How can a small protein grip a surface that is greasy in the middle and charged around the edges? The target, a CinA family protein from Lachnospiraceae, offers a helix with exposed nonpolar side chains, basic residues toward one end and acidic residues toward the other, with a strand running alongside. All structures and binding outcomes here are computed predictions, not laboratory measurements.

Target sequence: MQQADVLASLLIKGHITVTTAESATAGMIASLLADTPGMSECMGEAYVTYSEDAKKKLLGVKQETLDKYTVYSHEVAAEMAEGARKASGADLALSVTGVAGPGGGTSECPVGTCYVGASYKGNVITRKYVFSGDRRSVRRKAARMAITLGIAIILDEKEKI

Starting minibinder, 63 residues: MIILVDLSYEEAKEVAKELKEKKLKPIGDGDDEPEEYQYFNIFNATPEILEILKKYKGVKIIE

Backbone model:
């Protein structure tokens, strides 16, 4: 994946460390980044948090946030990214929470709905997408978007300086 | 040159249509559905791709 190679290059050249907080993508973001030689210098750990309990235990996602906004929300994606960054000590954290399907959707949160997040240098951004395709396609699109968000948050921070 | 693209769904539909008509595929392993063109990045974009994208406010060029 081209976006993964570009993010890995930015991380290696910039000496930027990264972690991930992955639900539906189940470690795909970390795996795609690991394809680039030298990533062992930038990525010490990554978190696969399939359950709400794992999100709370490993990433410090608040029960109140889960109750108020549900697990598929901007707020949970933001807490997952921030929690992973704080727990790991990484500079950048990428998060995904969503409904890959074929089941688990509602009219308000249809199958393919994914929230992606990035936390970097005290800034947190999130985005919502509704991806088309089967379960594998939704997971891959979500992973690409999380990586794309990581590229953007780094480049926006560089422009501030 | 890196191009960051952040478009509305309606803008992404227009971009997807024009790219398809010109047989351009900036997201190589994507399925080119409109949602993939709402938020993406391109490296070393051709002049043809630049011309399509420059029309939109949500396009940021980083040199």
């Amino acid at each position: 994946m081209q976006q993964a190679d570009v993010l890995a290059s930015l991380l290696i050249k910039g000496h930027i460390t990264v972690t991930t907080a992955e639900s539906a993508t189940a470690g795909m973001i970390a795996s795609l980044l690991a394809d680039t030689p030298g990533m062992s210098e930038c990525m010490g750990e990554a978190y696969v948090t399939y359950s709400e309990d794992a999100k709370k235990k490993l990433l410090g996602v608040k029960q109140e946030t889960l109750d108020k906004y549900t697990v598929y929300s901007h707020e949970v994606a933001a807490e997952m990214a921030e929690g992973a960054r704080k727990a790991s000590g990484a500079d950048l954290a990428l998060s995904v929470t969503g409904v890959a399907g074929p089941g688990g959707g509602t009219s308000e949160c249809p199958v393919g709905t994914c929230y992606v997040g990035a936390s970097y240098k005290g800034n947190v951004i999130t985005r919502k997408y509704v991806f088309s395709g089967d379960r594998r396609s939704v997971r891959r699109k979500a992973a690409r978007m999380a990586i794309t968000l990581g590229i953007a948050i780094i480049l926006d921070e560089k422009e501030k300086i | 040159m890196i191009i960051l693209v952040d478009l509305s769904y309606e803008e992404a539909k227009e971009v997807a249509k024009e790219l398809k008509e010109k047989k351009l595929k900036p997201i190589g392993d994507g399925d080119d559905e409109p949602e993939e063109y709402q938020y993406f990045n391109i490296f070393n974009a051709t002049p043809e791709i630049l011309e399509i994208l420059k029309k939109y406010k949500g396009v940021k060029i980083i040199e």

In the starting model, binder I2, L4, Y39, N41 and I62 cover the target helix from M145 to L155. Binder D29, D31, E35 and E36 face the target's basic patch of R140, K141 and R144. Each variant is made from, and compared with, the best design so far.

Problem. With I2->M, is the binder predicted to become less sticky toward the target?

Solution. No, about equally sticky. On the binder's first strand, I2 rests against target L155. The longer methionine also reaches target I151, but binder F43 loses its contact with target Q2, so gain and loss may cancel. The starting design stays.

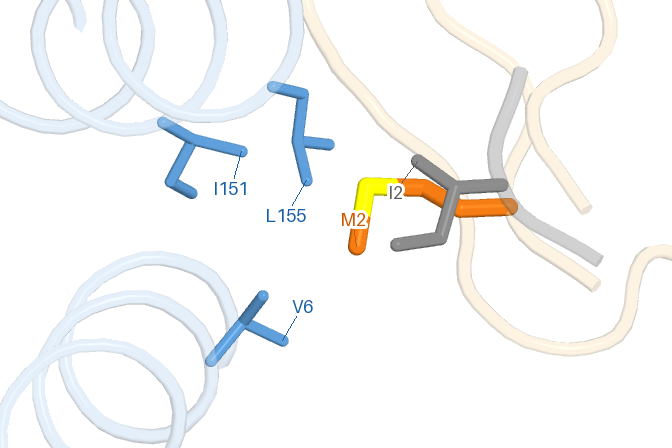
I2->M near target V6, I151 and L155, with the old side chain gray, the new one orange and target residues blue. The close-ups each come from a single predicted structure, whose polar contacts are dashed; the text follows the consensus of the predictions, so the two can differ.

Problem. If D29->N, D31->N and N41->G go into the binder, is the modelled complex more or less stable?

Solution. Less stable, and the binder has no reliable placement. Its loop residue D29 normally pairs with target R140 and R144, and D31 with target K141. Neutral amides cannot form those salt bridges, and glycine removes the side chain lying against target T148. Any of these losses could be responsible.

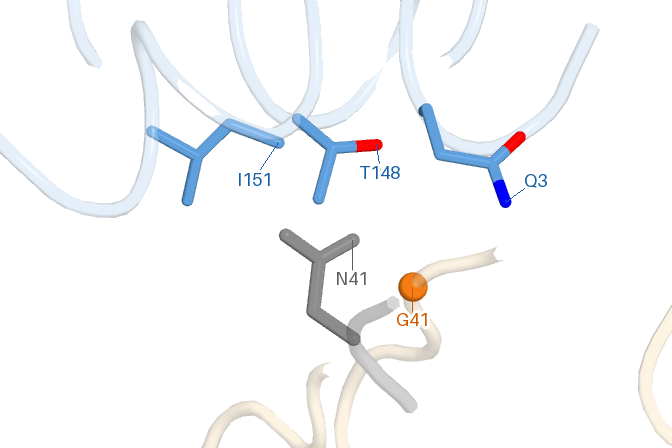
N41->G near target Q3, T148 and I151.

Problem. True or false: F40->Y boosts the binder's predicted affinity for the target.

Solution. False; predicted affinity goes down. F40, on the binder's second strand, only grazes target T148, yet adding a hydroxyl leaves the binding geometry uncertain. The contacts do not explain why.

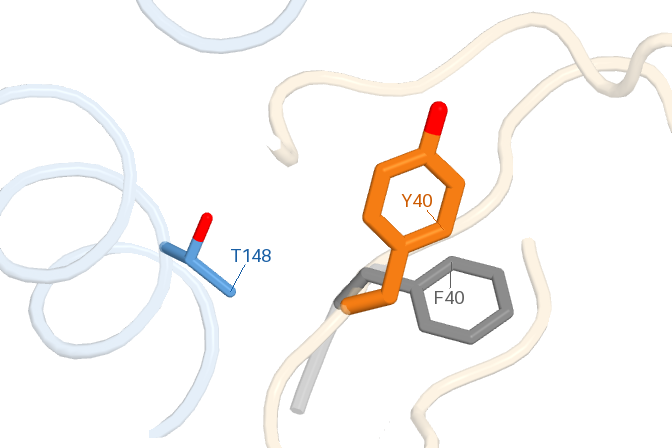
F40->Y beside target T148, with the variant laid onto the earlier design's pose.

Problem. With E33->K, F40->H and K60->Q, is the binder expected to become less sticky?

Solution. Yes, far less sticky, with no dependable pose. Glutamine gives up the salt bridges from the binder's third strand to target D156 and E159. Binder E33 and F40 make little contact, although a lysine at 33 might be repelled by nearby target K141. The three effects cannot be separated.

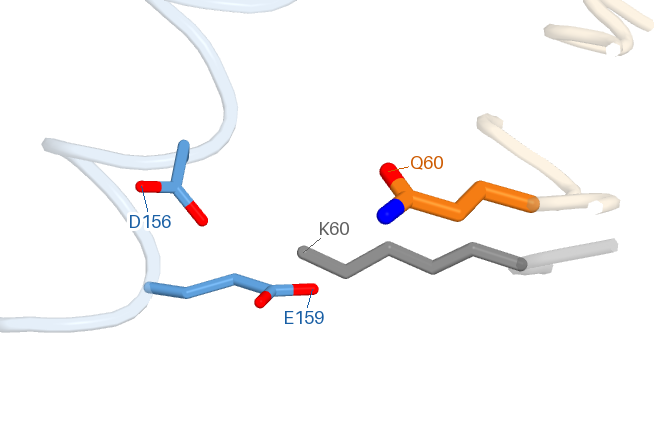
K60->Q near target D156 and E159.

Problem. If the binder takes I2->N, Y39->R and N41->R, is the computed complex more or less stable?

Solution. Far less stable, and no convincing arrangement emerges. Binder Y39 ordinarily lies across target R127, Y129, M145, T148 and L149, while I2 and N41 cover target L155 and T148. An amide and two positive charges probably suit this largely nonpolar surface poorly, since burying them means stripping away water.

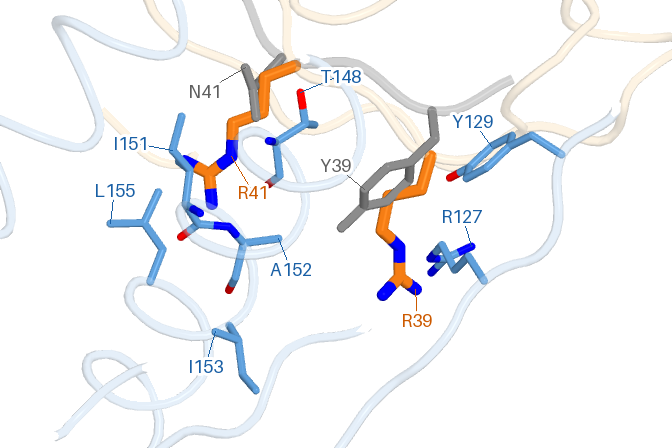
Y39->R and N41->R overlaid on the earlier pose, with target residues including R127, Y129, T148 and I151.

Problem. True or false: E36->R raises the binder's expected affinity.

Solution. False; expected affinity falls, and the docking becomes doubtful. E36, in the binder's second helix, leans on target K141 and forms a salt bridge with target R144. Reversing its charge likely turns attraction into repulsion.

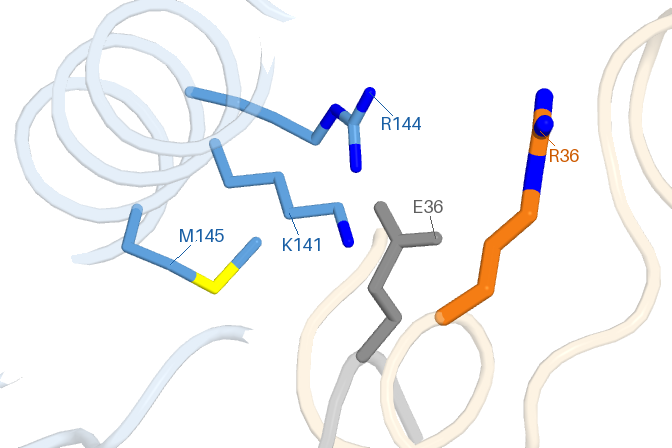
E36->R near target K141, R144 and M145.

Problem. With L4->M, Y39->L and F43->S, does the modelled binder become less sticky?

Solution. No, it is predicted to be far stickier. Binder L4 touches target A152, whereas the flexible M4 also reaches I151 and L155. Binder L39 keeps target M145, T148 and L149 but releases R127 and Y129, and binder Q38 now settles against that tyrosine. The small S43 only skims target Q2 and V6, where phenylalanine packed. A closer aliphatic fit along the helix may explain the gain, though no single mutation can claim it. All three are carried forward.

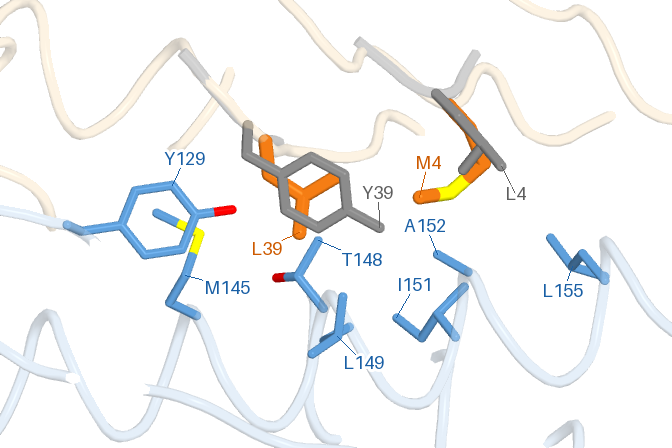
Y39->L and L4->M with target Y129, M145, T148, L149, I151, A152 and L155.

Problem. If I27->Y goes into the binder, is the predicted complex more or less stable?

Solution. Far less stable. Both side chains at this binder loop position lie against target R144, so the contacts offer no clear explanation. The bulkier ring may be harder to accommodate.

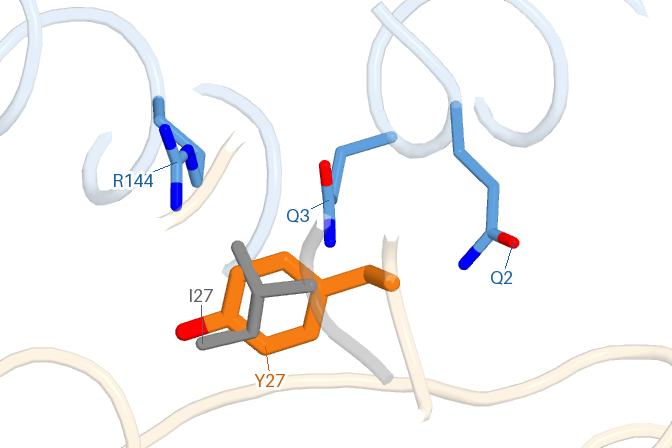
I27->Y near target Q2, Q3 and R144.

Problem. True or false: D29->Q, E33->L and S43->L together boost computed affinity.

Solution. False; computed affinity drops sharply, and the pose is unresolved. Binder D29 holds target R144 through a salt bridge and a backbone hydrogen bond, while binder E33 and S43 hardly meet the target. Losing the charge at 29 is a plausible cause, but the two new loop leucines may also matter.

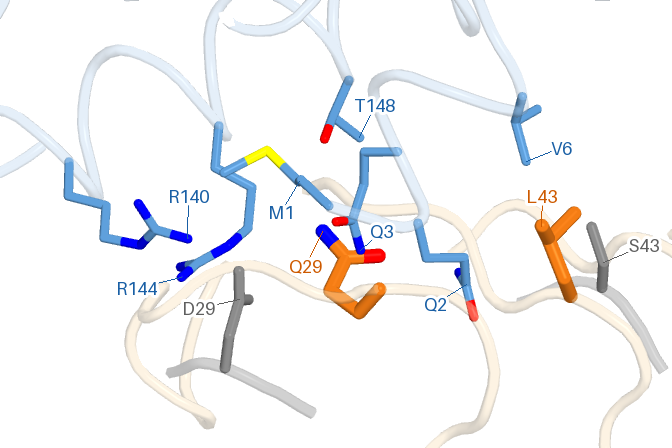
D29->Q and S43->L overlaid on the earlier pose, with target residues including Q2, V6, R140 and R144.

Problem. With K60->R, is the binder predicted to lose stickiness?

Solution. No, it is about equally sticky. In the best design so far, binder K60 pairs with target D156, and arginine reaches target E159 as well. An extra salt bridge at the rim may add little because water competes for the charges. Lysine stays.

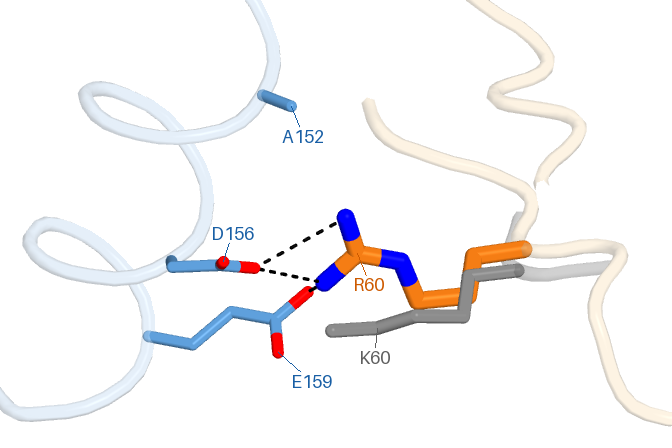
K60->R near target A152, D156 and E159.

Problem. If M4->W, D6->W and E36->W go in, is the modelled complex more or less stable?

Solution. Far less stable, with no trustworthy placement. The mutations remove the binder acids that pair with target R127 and R144, and replace the methionine fitted against target I151, A152 and L155. Lost charge pairing and added bulk could both contribute.

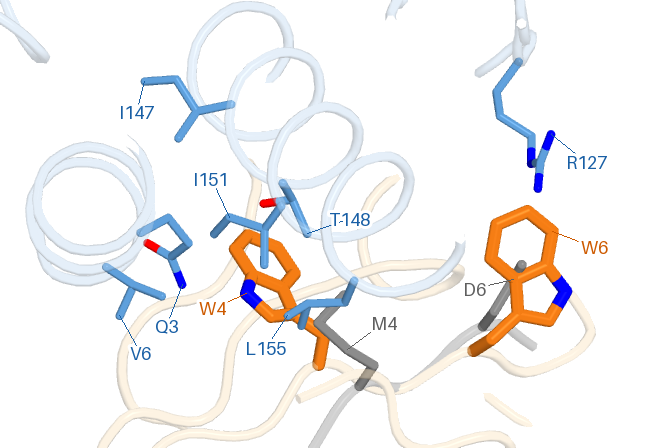
M4->W and D6->W overlaid on the earlier pose, with target residues including R127, T148, I151 and L155.

Problem. True or false: D6->E, I27->L and F40->D increase predicted affinity.

Solution. False; predicted affinity goes far down. Binder E6 keeps the salt bridge to target R127, and D40 gains a hydrogen bond to target Q3 and a salt bridge to R144. However, that arginine loses its packing with binder position 27 and its pairing with binder D29. The new contacts may displace more useful ones.

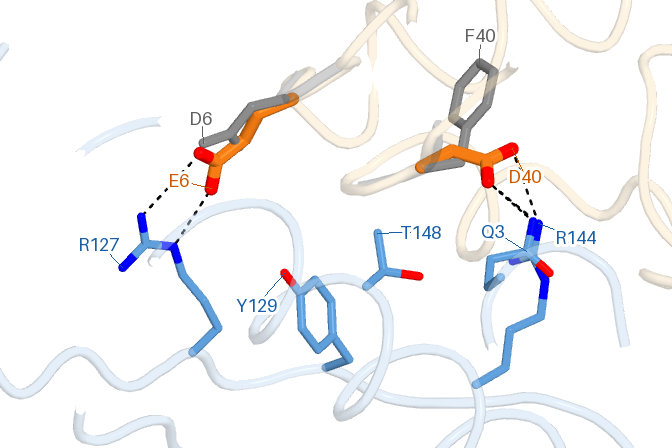
F40->D and D6->E with target Q3, R127, Y129, R144 and T148.

Problem. With D32->G, is the binder expected to become less sticky?

Solution. No, it is expected to be stickier. Neither residue at this binder loop position touches the target consistently, so direct contacts cannot account for the gain. Glycine permits unusual backbone angles and may help the loop present its neighbouring acids. This variant becomes the best design so far.

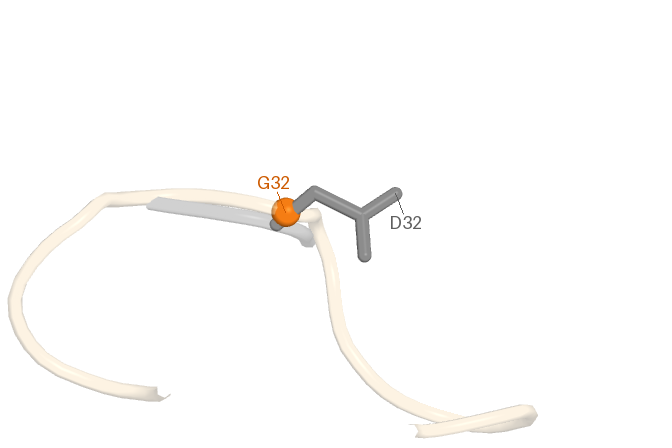
D32->G, with no target residue close enough to be drawn.

Problem. If M4->W alone goes in, is the computed complex more or less stable?

Solution. Far less stable. Tryptophan retains target I151, A152 and L155 and adds T148, but binder I2 loses its hold on target L155. The rigid ring seems to gain contact at its strand neighbour's expense.

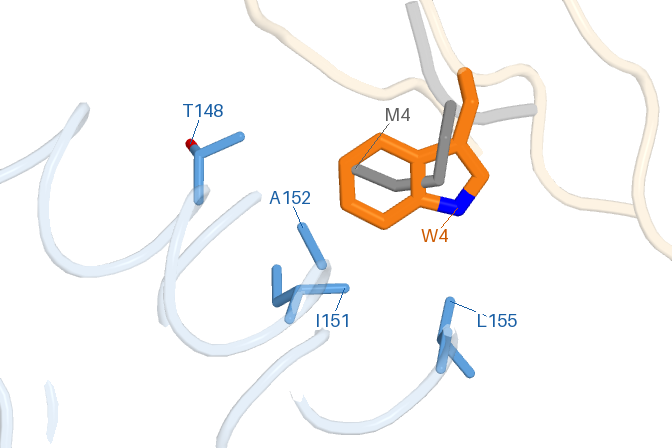
M4->W near target T148, I151, A152 and L155.

Problem. True or false: I2->W boosts the binder's modelled affinity.

Solution. False; modelled affinity falls steeply. The pose shifts, and binder position 2 leaves target L155 for Q2 and V6. Binder M4 trades target L155 for T148, and binder I27 parts from target R144. The ring is probably too large for the original arrangement.

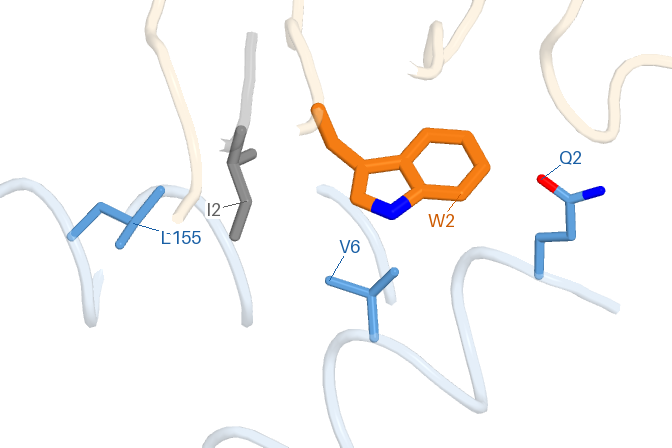
I2->W with target Q2, V6 and L155.

Problem. With E35->I, E36->D and F40->K, is the binder predicted to become less sticky?

Solution. Yes, much less sticky, and its position becomes uncertain. Binder E35 normally rests on target F131, hydrogen-bonds to the side chain and backbone of target S132, and pairs with target K141. Isoleucine cannot supply those polar bonds. The shorter D36 and positive K40 may also suit target R144 poorly, so the blame cannot be assigned.

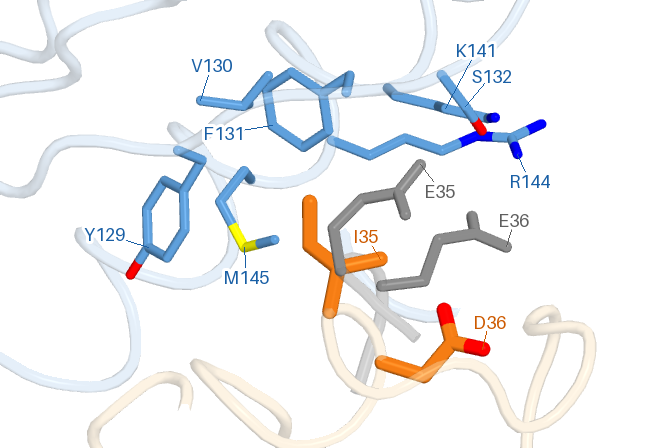
E35->I and E36->D with target residues including F131, S132, K141 and R144.

Problem. If N41->E goes into the binder, is the predicted complex more or less stable?

Solution. Far less stable. N41, on the binder's second strand, now only brushes target Q3, V6, T148 and I151. With glutamate the binder docks differently, and the new side chain just grazes target M1. A charge may be costly in the original location, where none of those neighbours can balance it.

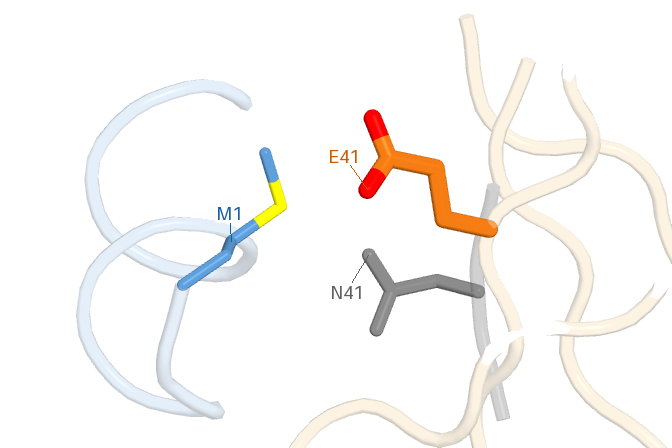
N41->E near target M1, with the old binder laid onto the new pose.

The best design overall carries L4->M, D32->G, Y39->L and F43->S. It is predicted to bind far better than the start, with a confidently modelled interface.

Final sequence: MIIMVDLSYEEAKEVAKELKEKKLKPIGDGDGEPEEYQLFNISNATPEILEILKKYKGVKIIE

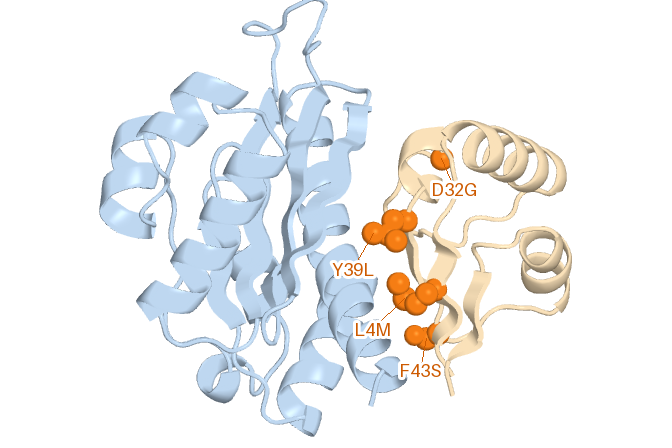
The whole final complex, with the target pale blue, the binder pale orange and side chains that differ from the start as orange spheres.

The predictions favor medium-sized nonpolar side chains along the target helix: binder L39 against target M145, T148 and L149, binder M4 against target I151, A152 and L155, and binder I2 and I62 against target L155. Methionine serves about as well at position 2. Nearby, binder Q38 covers target Y129 and binder I27 lies against target R144.

Around this core, they favor complementary charges. Binder D29, D31, E35 and E36 meet the target's basic patch, binder D6 meets target R127, and lysine or arginine at binder position 60 meets target D156. Glycine is preferred to aspartate at binder position 32, while serine at 43 is supported only as part of a combination.

The predictions argue against tryptophan at binder positions 2 and 4, tyrosine at 27 and 40, a charge at 41, and variants that neutralize or reverse the salt-bridging acids. They favor a snug nonpolar centre with its surrounding charge pairs intact over extra contacts that disturb either.